Biochemist: The target is Gypsy retrotransposon integrase-like protein 1 from Plakobranchidae, possibly a single domain of it: MVPRVPLEKVPLVDFPFKRVALDIVGPINPPSEAGHRFILTLIDYATRYAEAVPLRKIDTETVAEALVDIYSRLGVPEEVLSDQGTQFMSDCMKEVCRLLGIK

The starting antibody Fv, numbered sequentially along each chain, is: VH: QVKLVESGGGVVQPGRSLRLSCEASGFNSIIYYDHWVRQAPGKGLEWVAVILNIDGGTYYADSVKGRFTISRDNSKNTVFMQMDSLRAEDTAVYYCHRIEYRRNSQLYYWGQGTLVTVSS VL: DIQMTQSPSTLSASVGDRVTITCRASQSISNDLAWYQQKAGKAPKLLIYKASTLYSGVPSRFSGSGSETDFTLTISSLQPDDVATYYCQQNDDTPWTFGQGTKVEIK

Modelled complex:
Amino acid sequence: MVPRVPLEKVPLVDFPFKRVALDIVGPINPPSEAGHRFILTLIDYATRYAEAVPLRKIDTETVAEALVDIYSRLGVPEEVLSDQGTQFMSDCMKEVCRLLGIK
Amino acid sequence: QVKLVESGGGVVQPGRSLRLSCEASGFNSIIYYDHWVRQAPGKGLEWVAVILNIDGGTYYADSVKGRFTISRDNSKNTVFMQMDSLRAEDTAVYYCHRIEYRRNSQLYYWGQGTLVTVSS
Amino acid sequence: DIQMTQSPSTLSASVGDRVTITCRASQSISNDLAWYQQKAGKAPKLLIYKASTLYSGVPSRFSGSGSETDFTLTISSLQPDDVATYYCQQNDDTPWTFGQGTKVEIK
């Protein structure tokens, strides 16, 4: 008699917040009471969890600070997908790394 | 898809109160503004109030400040307008109106309206 | 408050006519202007937003133009279905204000 050995389970699921989609929505009217006219959205591909951060403007510094706020709570993703311009996103990522002190 | 249904209209005497409700269904956007817009019989449209879902901020027309309060119950996906100290000039059809903000577009939704009549 | 002045108040034209409705803001509103159509007993229906962007599902005979303070809604060829009251609305600053309306009729 040959004993039966159970098959190993293979993990198929990405970690939460490994791959995210990033978009900027706006301008919104009226602005918020604090003057925000745009909203940065971040959606996790694995969980479909969404973040929304109000922005006063869409420049590198403002977007980077919003991303740092999200990443400090949820972790830094391995991949960011965005339809924003490649140079703009590169500049934002450089500023994020500077603010978090990482490479 | 979003469907907006207003309720709570009726006939009341001046100085009394009413509470309007706007129930949203089929909605899954994370960024939207809810408005009340009114139209007196035979007259034009008048914007009344807005509430922002992102921070709960509110804005009012001068004609209703201090008397009307817009609010939300997110658990019921419902917008309210508490109307206090009602006056004859508040007689109107009240429309619930939502603007959804999407990445490259804005989507506009209107309810069918609810009639408020303020008369002695 | 930003005042919105529409002209004319009433317009009567024949089927096929080019119809023009104007809207003037009391101060610059950039391109933060919407045009609505309202038929009797119905809720308003958006035609144009951001002064010139045609809303999805609106016939291409409708167009909007203008910026800052002077805006125009044009119906290139009036149809019977276009009998309605038309409103402009600024959404640049609160309170959001509507024009007084333009009633369009067919002769």
């Amino acid at each position: 008699m040959v004993p039966r050995v159970p098959l190993e389970k293979v993990p198929l699921v990405d970690f939460p917040f490994k791959r995210v989609a990033l978009d900027i929505v706006g301008p919104i009217n009226p602005p918020s009471e604090a003057g925000h006219r745009f909203i940065l959205t971040l959606i996790d591909y694995a969980t479909r969890y969404a973040e929304a951060v109000p922005l006063r403007k869409i420049d590198t510094e403002t977007v980077a600070e919003a991303l740092v706020d999200i990443y400090s709570r949820l972790g830094v993703p391995e991949e960011v997908l965005s339809d924003q311009g490649t140079q703009f996103m590169s500049d934002c990522m450089k500023e994020v790394c500077r603010l978090l002190g990482i490479k | 898809q979003v469907k907006l249904v207003e309720s709570g209209g009726g006939v009341v005497q001046p100085g009394r109160s009413l509470r309007l409700s706007c129930e949203a269904s089929g909605f899954n956007s994370i960024i939207y503004y809810d408005h009340w817009v009114r139209q007196a019989p035979g007259k034009g449209l008048e914007w009344v109030a807005v509430i922002l879902n992102i921070d709960g901020g509110t804005y009012y027309a001068d004609s209703v400040k201090g008397r009307f309060t817009i609010s939300r119950d997110n658990s019921k996906n419902t917008v309210f307008m508490q109307m206090d100290s009602l006056r004859a000039e508040d007689t109107a059809v009240y429309y619930c109106h939502r603007i959804e903000y999407r990445r490259n577009s804005q989507l506009y939704y209107w309810g069918q309206g609810t009639l408020v009549t303020v008369s002695s | 408050d930003i005042q919105m002045t529409q002209s004319p108040s009433t317009l009567s034209a024949s089927v096929g006519d080019r119809v023009t409705i104007t809207c003037r803001a009391s101060q610059s509103i950039s391109n933060d202007l919407a045009w609505y159509q309202q038929k009797a007993g119905k809720a308003p229906k958006l035609l144009i937003y951001k002064a010139s962007t045609l809303y999805s599902g609106v016939p291409s005979r409708f167009s909007g133009s203008g910026s800052e303070t002077d805006f125009t809604l044009t119906i290139s060829s009036l149809q019977p279905d276009d009998v309605a009251t038309y409103y402009c609305q600024q959404n640049d600053d609160t309170p959001w204000t509507f024009g007084q309306g333009t009633k369009v009729e067919i002769k």

Structural biologist: All the structures and binding effects here come from computation rather than measurement.

Biochemist: What happens with H:D55N, in CDR-H2, where the aspartate only grazes target S32 and E33?

Structural biologist: The variant is expected to be a much weaker binder than the start, and it cannot be placed reliably on the target. Removing a negative charge near E33 looks harmless, so the contacts don't explain this.

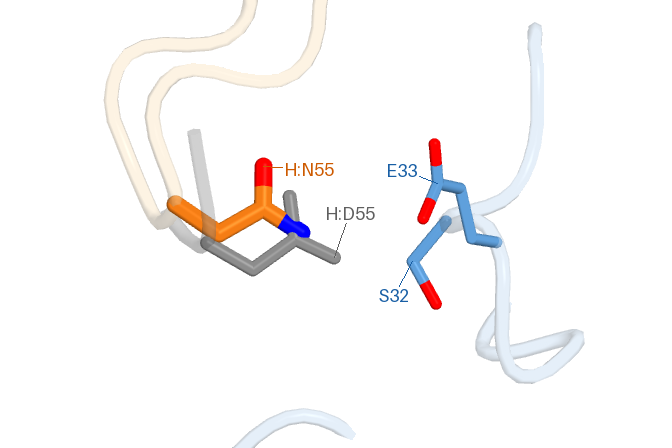
H:D55N beside target S32 and E33, with the old side chain gray, the new one orange and the target's residues blue. Each close-up shows one of several predicted models, with close polar atoms joined by dashes; some don't hold up in repeat predictions, and the text doesn't count them.

Biochemist: In CDR-H3, H:R103 forms salt bridges with target D23 and D83. What about H:R103I?

Structural biologist: It is about level by the score, so the start remains the running best. Isoleucine rests against D23 without pairing with either charge. The salt bridges may gain little over leaving those groups in water.

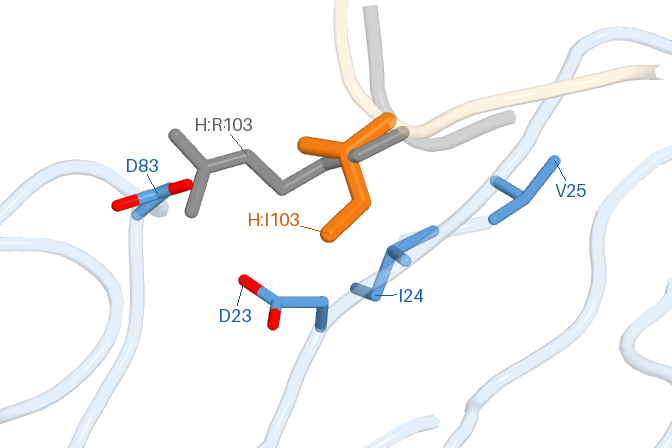
H:R103I with target D23, I24, V25 and D83.

Biochemist: And H:N53D, at a CDR-H2 position with no consistent target contact?

Structural biologist: That is inferior by the score, and its docking is uncertain. No lost contact accounts for it, though the new charge might disturb the loop.

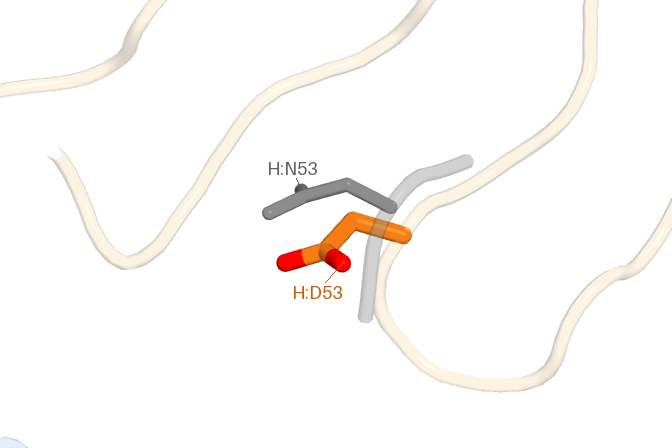
H:N53D, with no target residue near enough to draw.

Biochemist: H:V50, also in CDR-H2, just brushes target P30. How does H:V50W fare?

Structural biologist: It is expected to be a stronger binder and becomes the running best. Tryptophan lies against P30, while H:Y59 loses its contact with P30 and its hydrogen bond to the target's P31 backbone. Aromatic faces suit proline rings, which probably outweighs those losses.

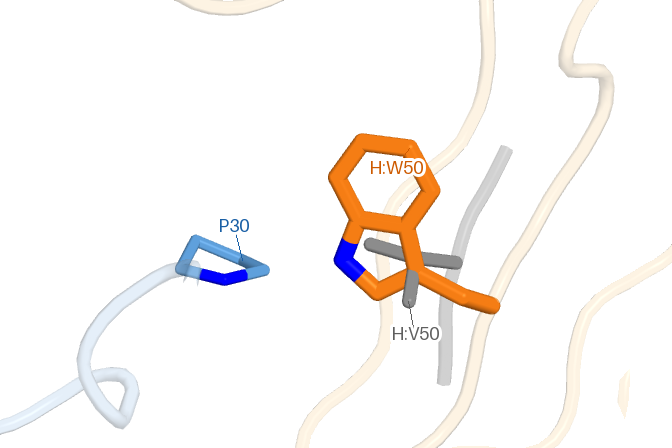
H:V50W beside target P30.

Biochemist: Then what does H:W50F do to that contact with P30?

Structural biologist: By the score it is inferior, so tryptophan stays. Phenylalanine still meets P30, and L:T94 gains a contact there, but H:I31 loses target T41 and H:L52 loses target S32. The smaller ring may seat the antibody differently.

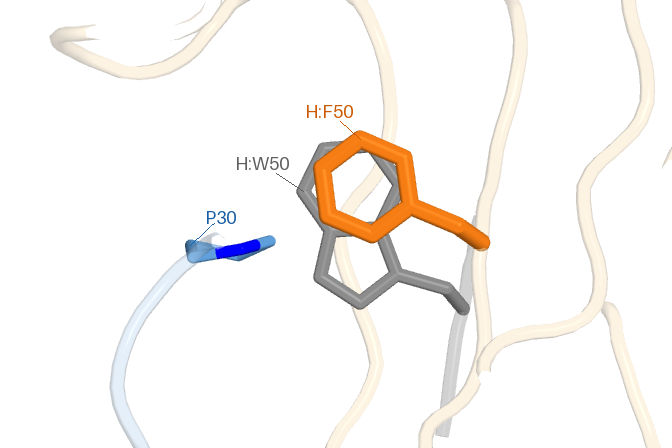
H:W50F beside target P30.

Biochemist: Nearby, H:L52 sits against target I28 and S32. What comes of H:L52H?

Structural biologist: A far weaker binder is expected, with no dependable binding arrangement. A flat, polar ring is probably a poor substitute for leucine beside the hydrophobic I28.

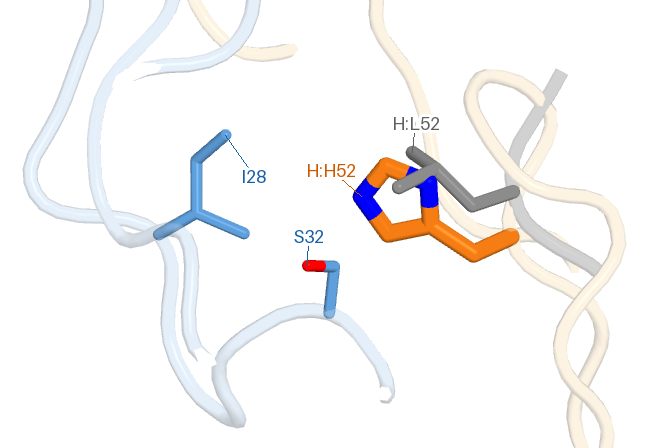
H:L52H with target I28 and S32.

Biochemist: H:Y33, in CDR-H1, contacts target N29 and P30 and hydrogen-bonds to the backbone of P30 and P31. How about H:Y33T?

Structural biologist: It is far inferior by the score, and no convincing complex emerges. Threonine keeps a hydroxyl but presumably lacks the reach to deliver it, and has no ring to lay against the proline.

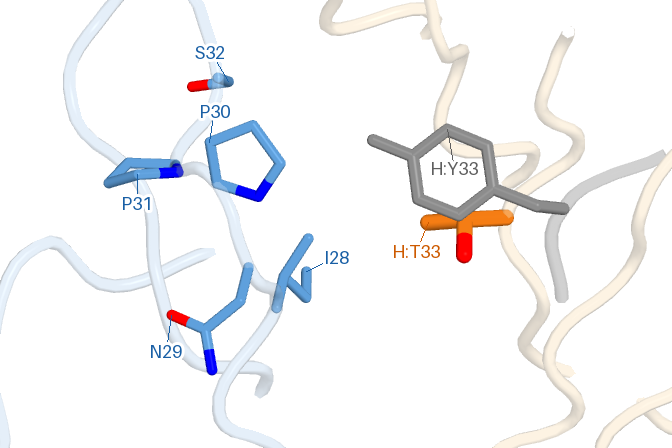
H:Y33T with target residues I28 through S32.

Biochemist: In CDR-L3, L:N91 hydrogen-bonds to target N29 through its own backbone. What is the result of L:N91L?

Structural biologist: We expect a much weaker binder, whose position on the target is unresolved. Leucine has the same backbone groups, so the asparagine side chain may matter indirectly, by shaping the loop.

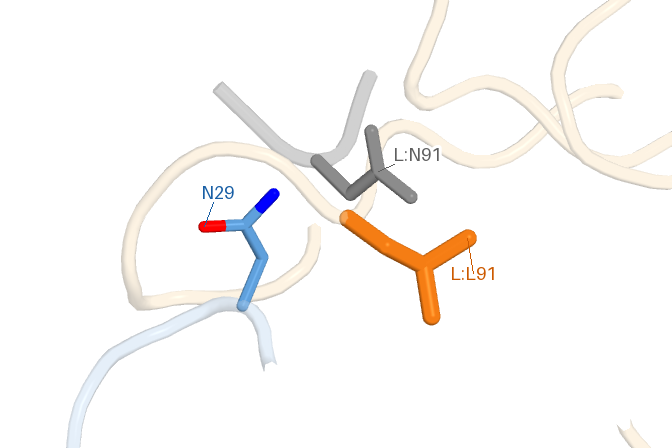
L:N91L beside target N29.

Biochemist: Back in CDR-H2, H:I54 leans on target I39. What does H:I54E give?

Structural biologist: A design far inferior by the score, without a trustworthy placement. Glutamate would put a charge against a hydrophobic strand residue, probably giving up water with nothing to pair with.

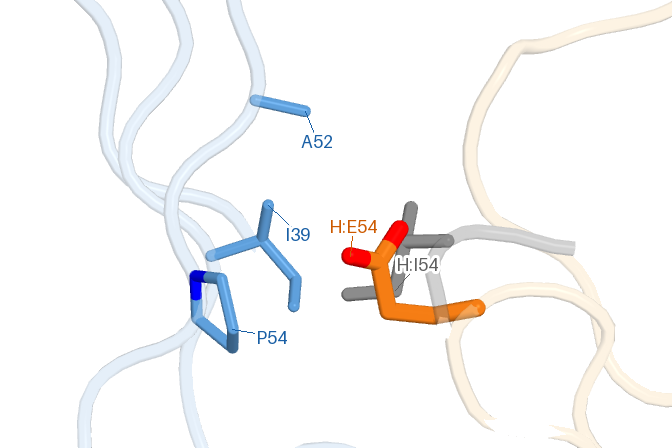
H:I54E with target I39, A52 and P54.

Biochemist: H:R102, in CDR-H3, makes only glancing contact with target V25. And H:R102G?

Structural biologist: This one is superior by the score and takes over as the running best, keeping H:W50. Glycine is just as marginal against V25, so direct contacts don't explain the gain. It may let the loop bend more favorably, or simply remove an unhelpful bulky charge.

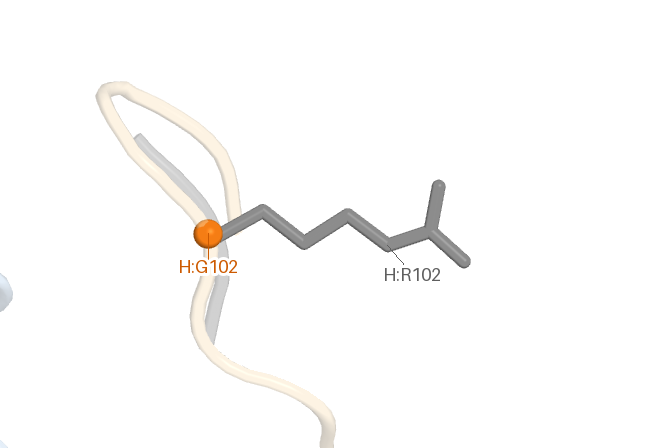
H:R102G, with no target residue within drawing range.

Biochemist: H:Y33 still holds N29, P30 and the backbone of P30 and P31. What if the mutation is H:Y33H?

Structural biologist: The result is expected to be a far weaker binder than the running best, with no settled orientation. Histidine offers a ring and hydrogen bonding, but is probably too short to reproduce tyrosine's geometry.

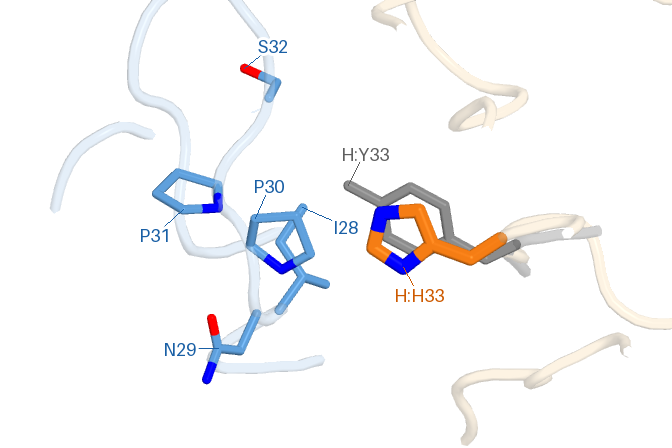
H:Y33H with target residues I28 through S32.

Biochemist: H:Y101, in CDR-H3, touches target I28 and hydrogen-bonds to the N29 backbone. How does H:Y101W compare?

Structural biologist: By the score it is greatly inferior, and the modelled complex is unreliable. Tryptophan lacks the hydroxyl and has a broader ring system, so it may both forfeit the bond and crowd the site.

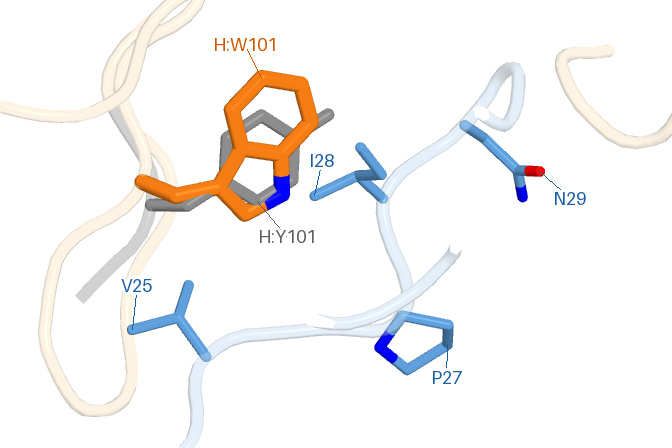
H:Y101W with target V25, P27, I28 and N29.

Biochemist: Returning to L:N91 and its backbone bond to target N29, what about L:N91T?

Structural biologist: It is expected to be a weaker binder, though the drop is smaller than with leucine. The bond to N29 survives, but H:D55 loses a hydrogen bond that the running best makes to the target's E33 backbone. A small polar residue may only partly replace asparagine's support of the loop.

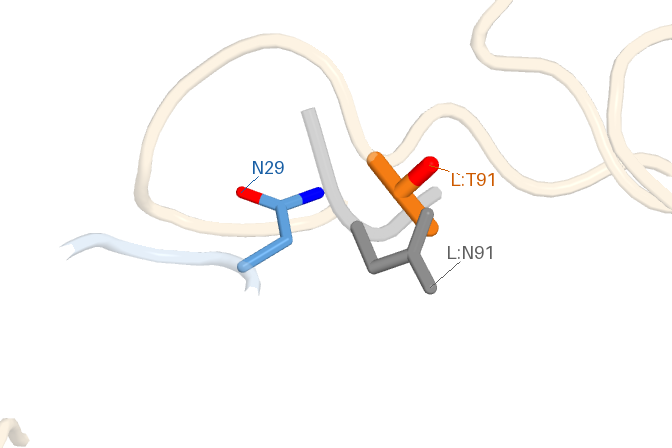
L:N91T beside target N29.

Biochemist: What does H:L52Q do, where leucine meets target I28 and S32?

Structural biologist: It comes out far inferior by the score, with its docking in doubt. Flexible glutamate-sized amide and rigid histidine fare alike, suggesting that this spot needs leucine's nonpolar surface.

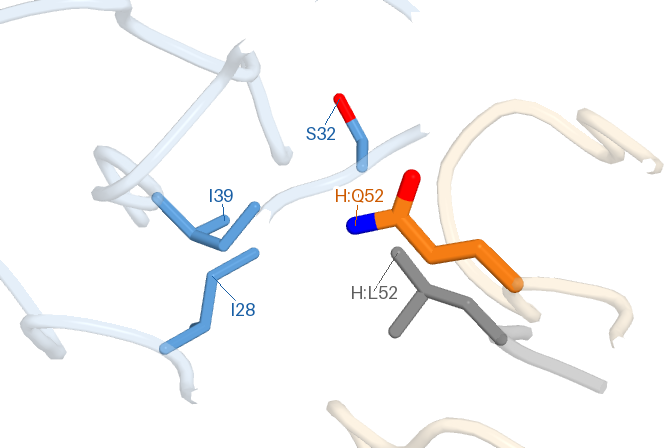
H:L52Q with target I28, S32 and I39.

Biochemist: In CDR-H1, H:I31 nestles against target V25, I39 and T41. What follows from H:I31V?

Structural biologist: A stronger binder is expected, and it becomes the running best. Valine keeps V25 and I39 but gives up T41, while H:G102 and H:N104 gain backbone-to-backbone hydrogen bonds with target G26. Trimming a methyl group may let CDR-H3 settle closer.

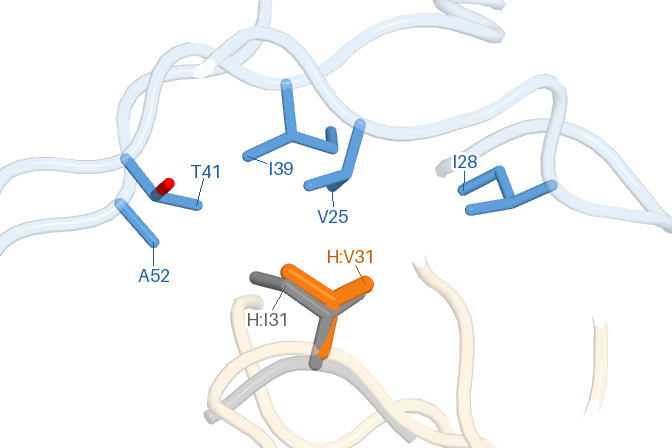
H:I31V with target V25, I28, I39, T41 and A52.

Biochemist: And H:Y33K, replacing the tyrosine that contacts N29 and P30 and bonds to the P30 and P31 backbone?

Structural biologist: That is expected to be a much weaker binder, and it finds no credible fit. Lysine has length and can donate hydrogen bonds, but is charged and flexible. Together with threonine and histidine, it suggests that tyrosine's ring and hydroxyl placement are needed together.

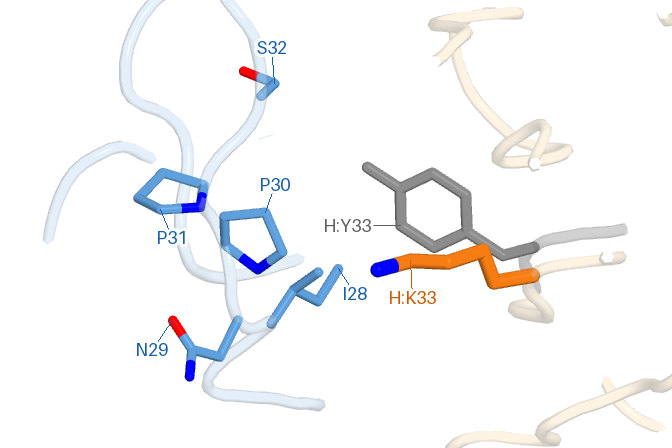
H:Y33K with target residues I28 through S32.

Biochemist: Which design is best overall?

Structural biologist: The one carrying H:V50W, H:R102G and H:I31V. It is far superior to the start by the score, and its interface is predicted with confidence. Its sequence is: VH: QVKLVESGGGVVQPGRSLRLSCEASGFNSIVYYDHWVRQAPGKGLEWVAWILNIDGGTYYADSVKGRFTISRDNSKNTVFMQMDSLRAEDTAVYYCHRIEYGRNSQLYYWGQGTLVTVSS VL: DIQMTQSPSTLSASVGDRVTITCRASQSISNDLAWYQQKAGKAPKLLIYKASTLYSGVPSRFSGSGSETDFTLTISSLQPDDVATYYCQQNDDTPWTFGQGTKVEIK

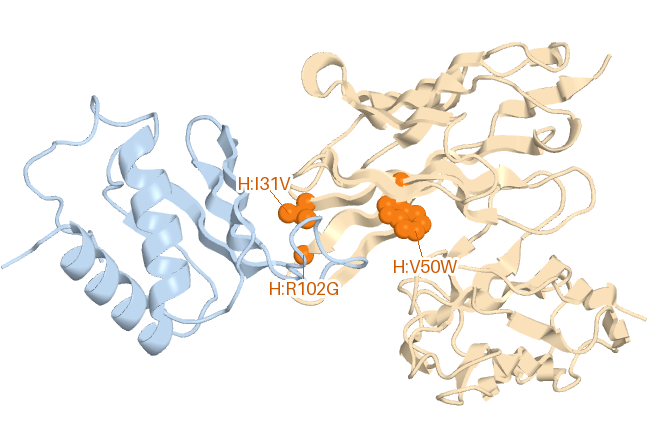
The whole final complex, with the target pale blue, the binder pale orange and the side chains that differ from the start as orange spheres.

Biochemist: So what does this target want from a binder?

Structural biologist: The predictions favor aromatic residues around the target's P27 to P31 loop. H:Y33, H:W50 and L:W96 surround P30, while H:Y101 covers P27 and I28. Both tyrosines also hydrogen-bond to the loop's backbone.

On the neighboring hydrophobic surface they favor aliphatic side chains: H:I30 against T41, I43 and A50, the compact H:V31 against V25 and I39, H:L52 against I28, and H:I54 against I39 and A52. Glycine is preferred to arginine at H:102, where CDR-H3 meets G26 backbone to backbone. The salt bridges of H:R103 appear dispensable, at least in the starting design.

They argue against polar or charged replacements for H:L52 and H:I54, swapping either tyrosine, and shrinking H:W50. They also favor keeping H:N53, H:D55 and L:N91, where even modest changes are predicted to weaken binding.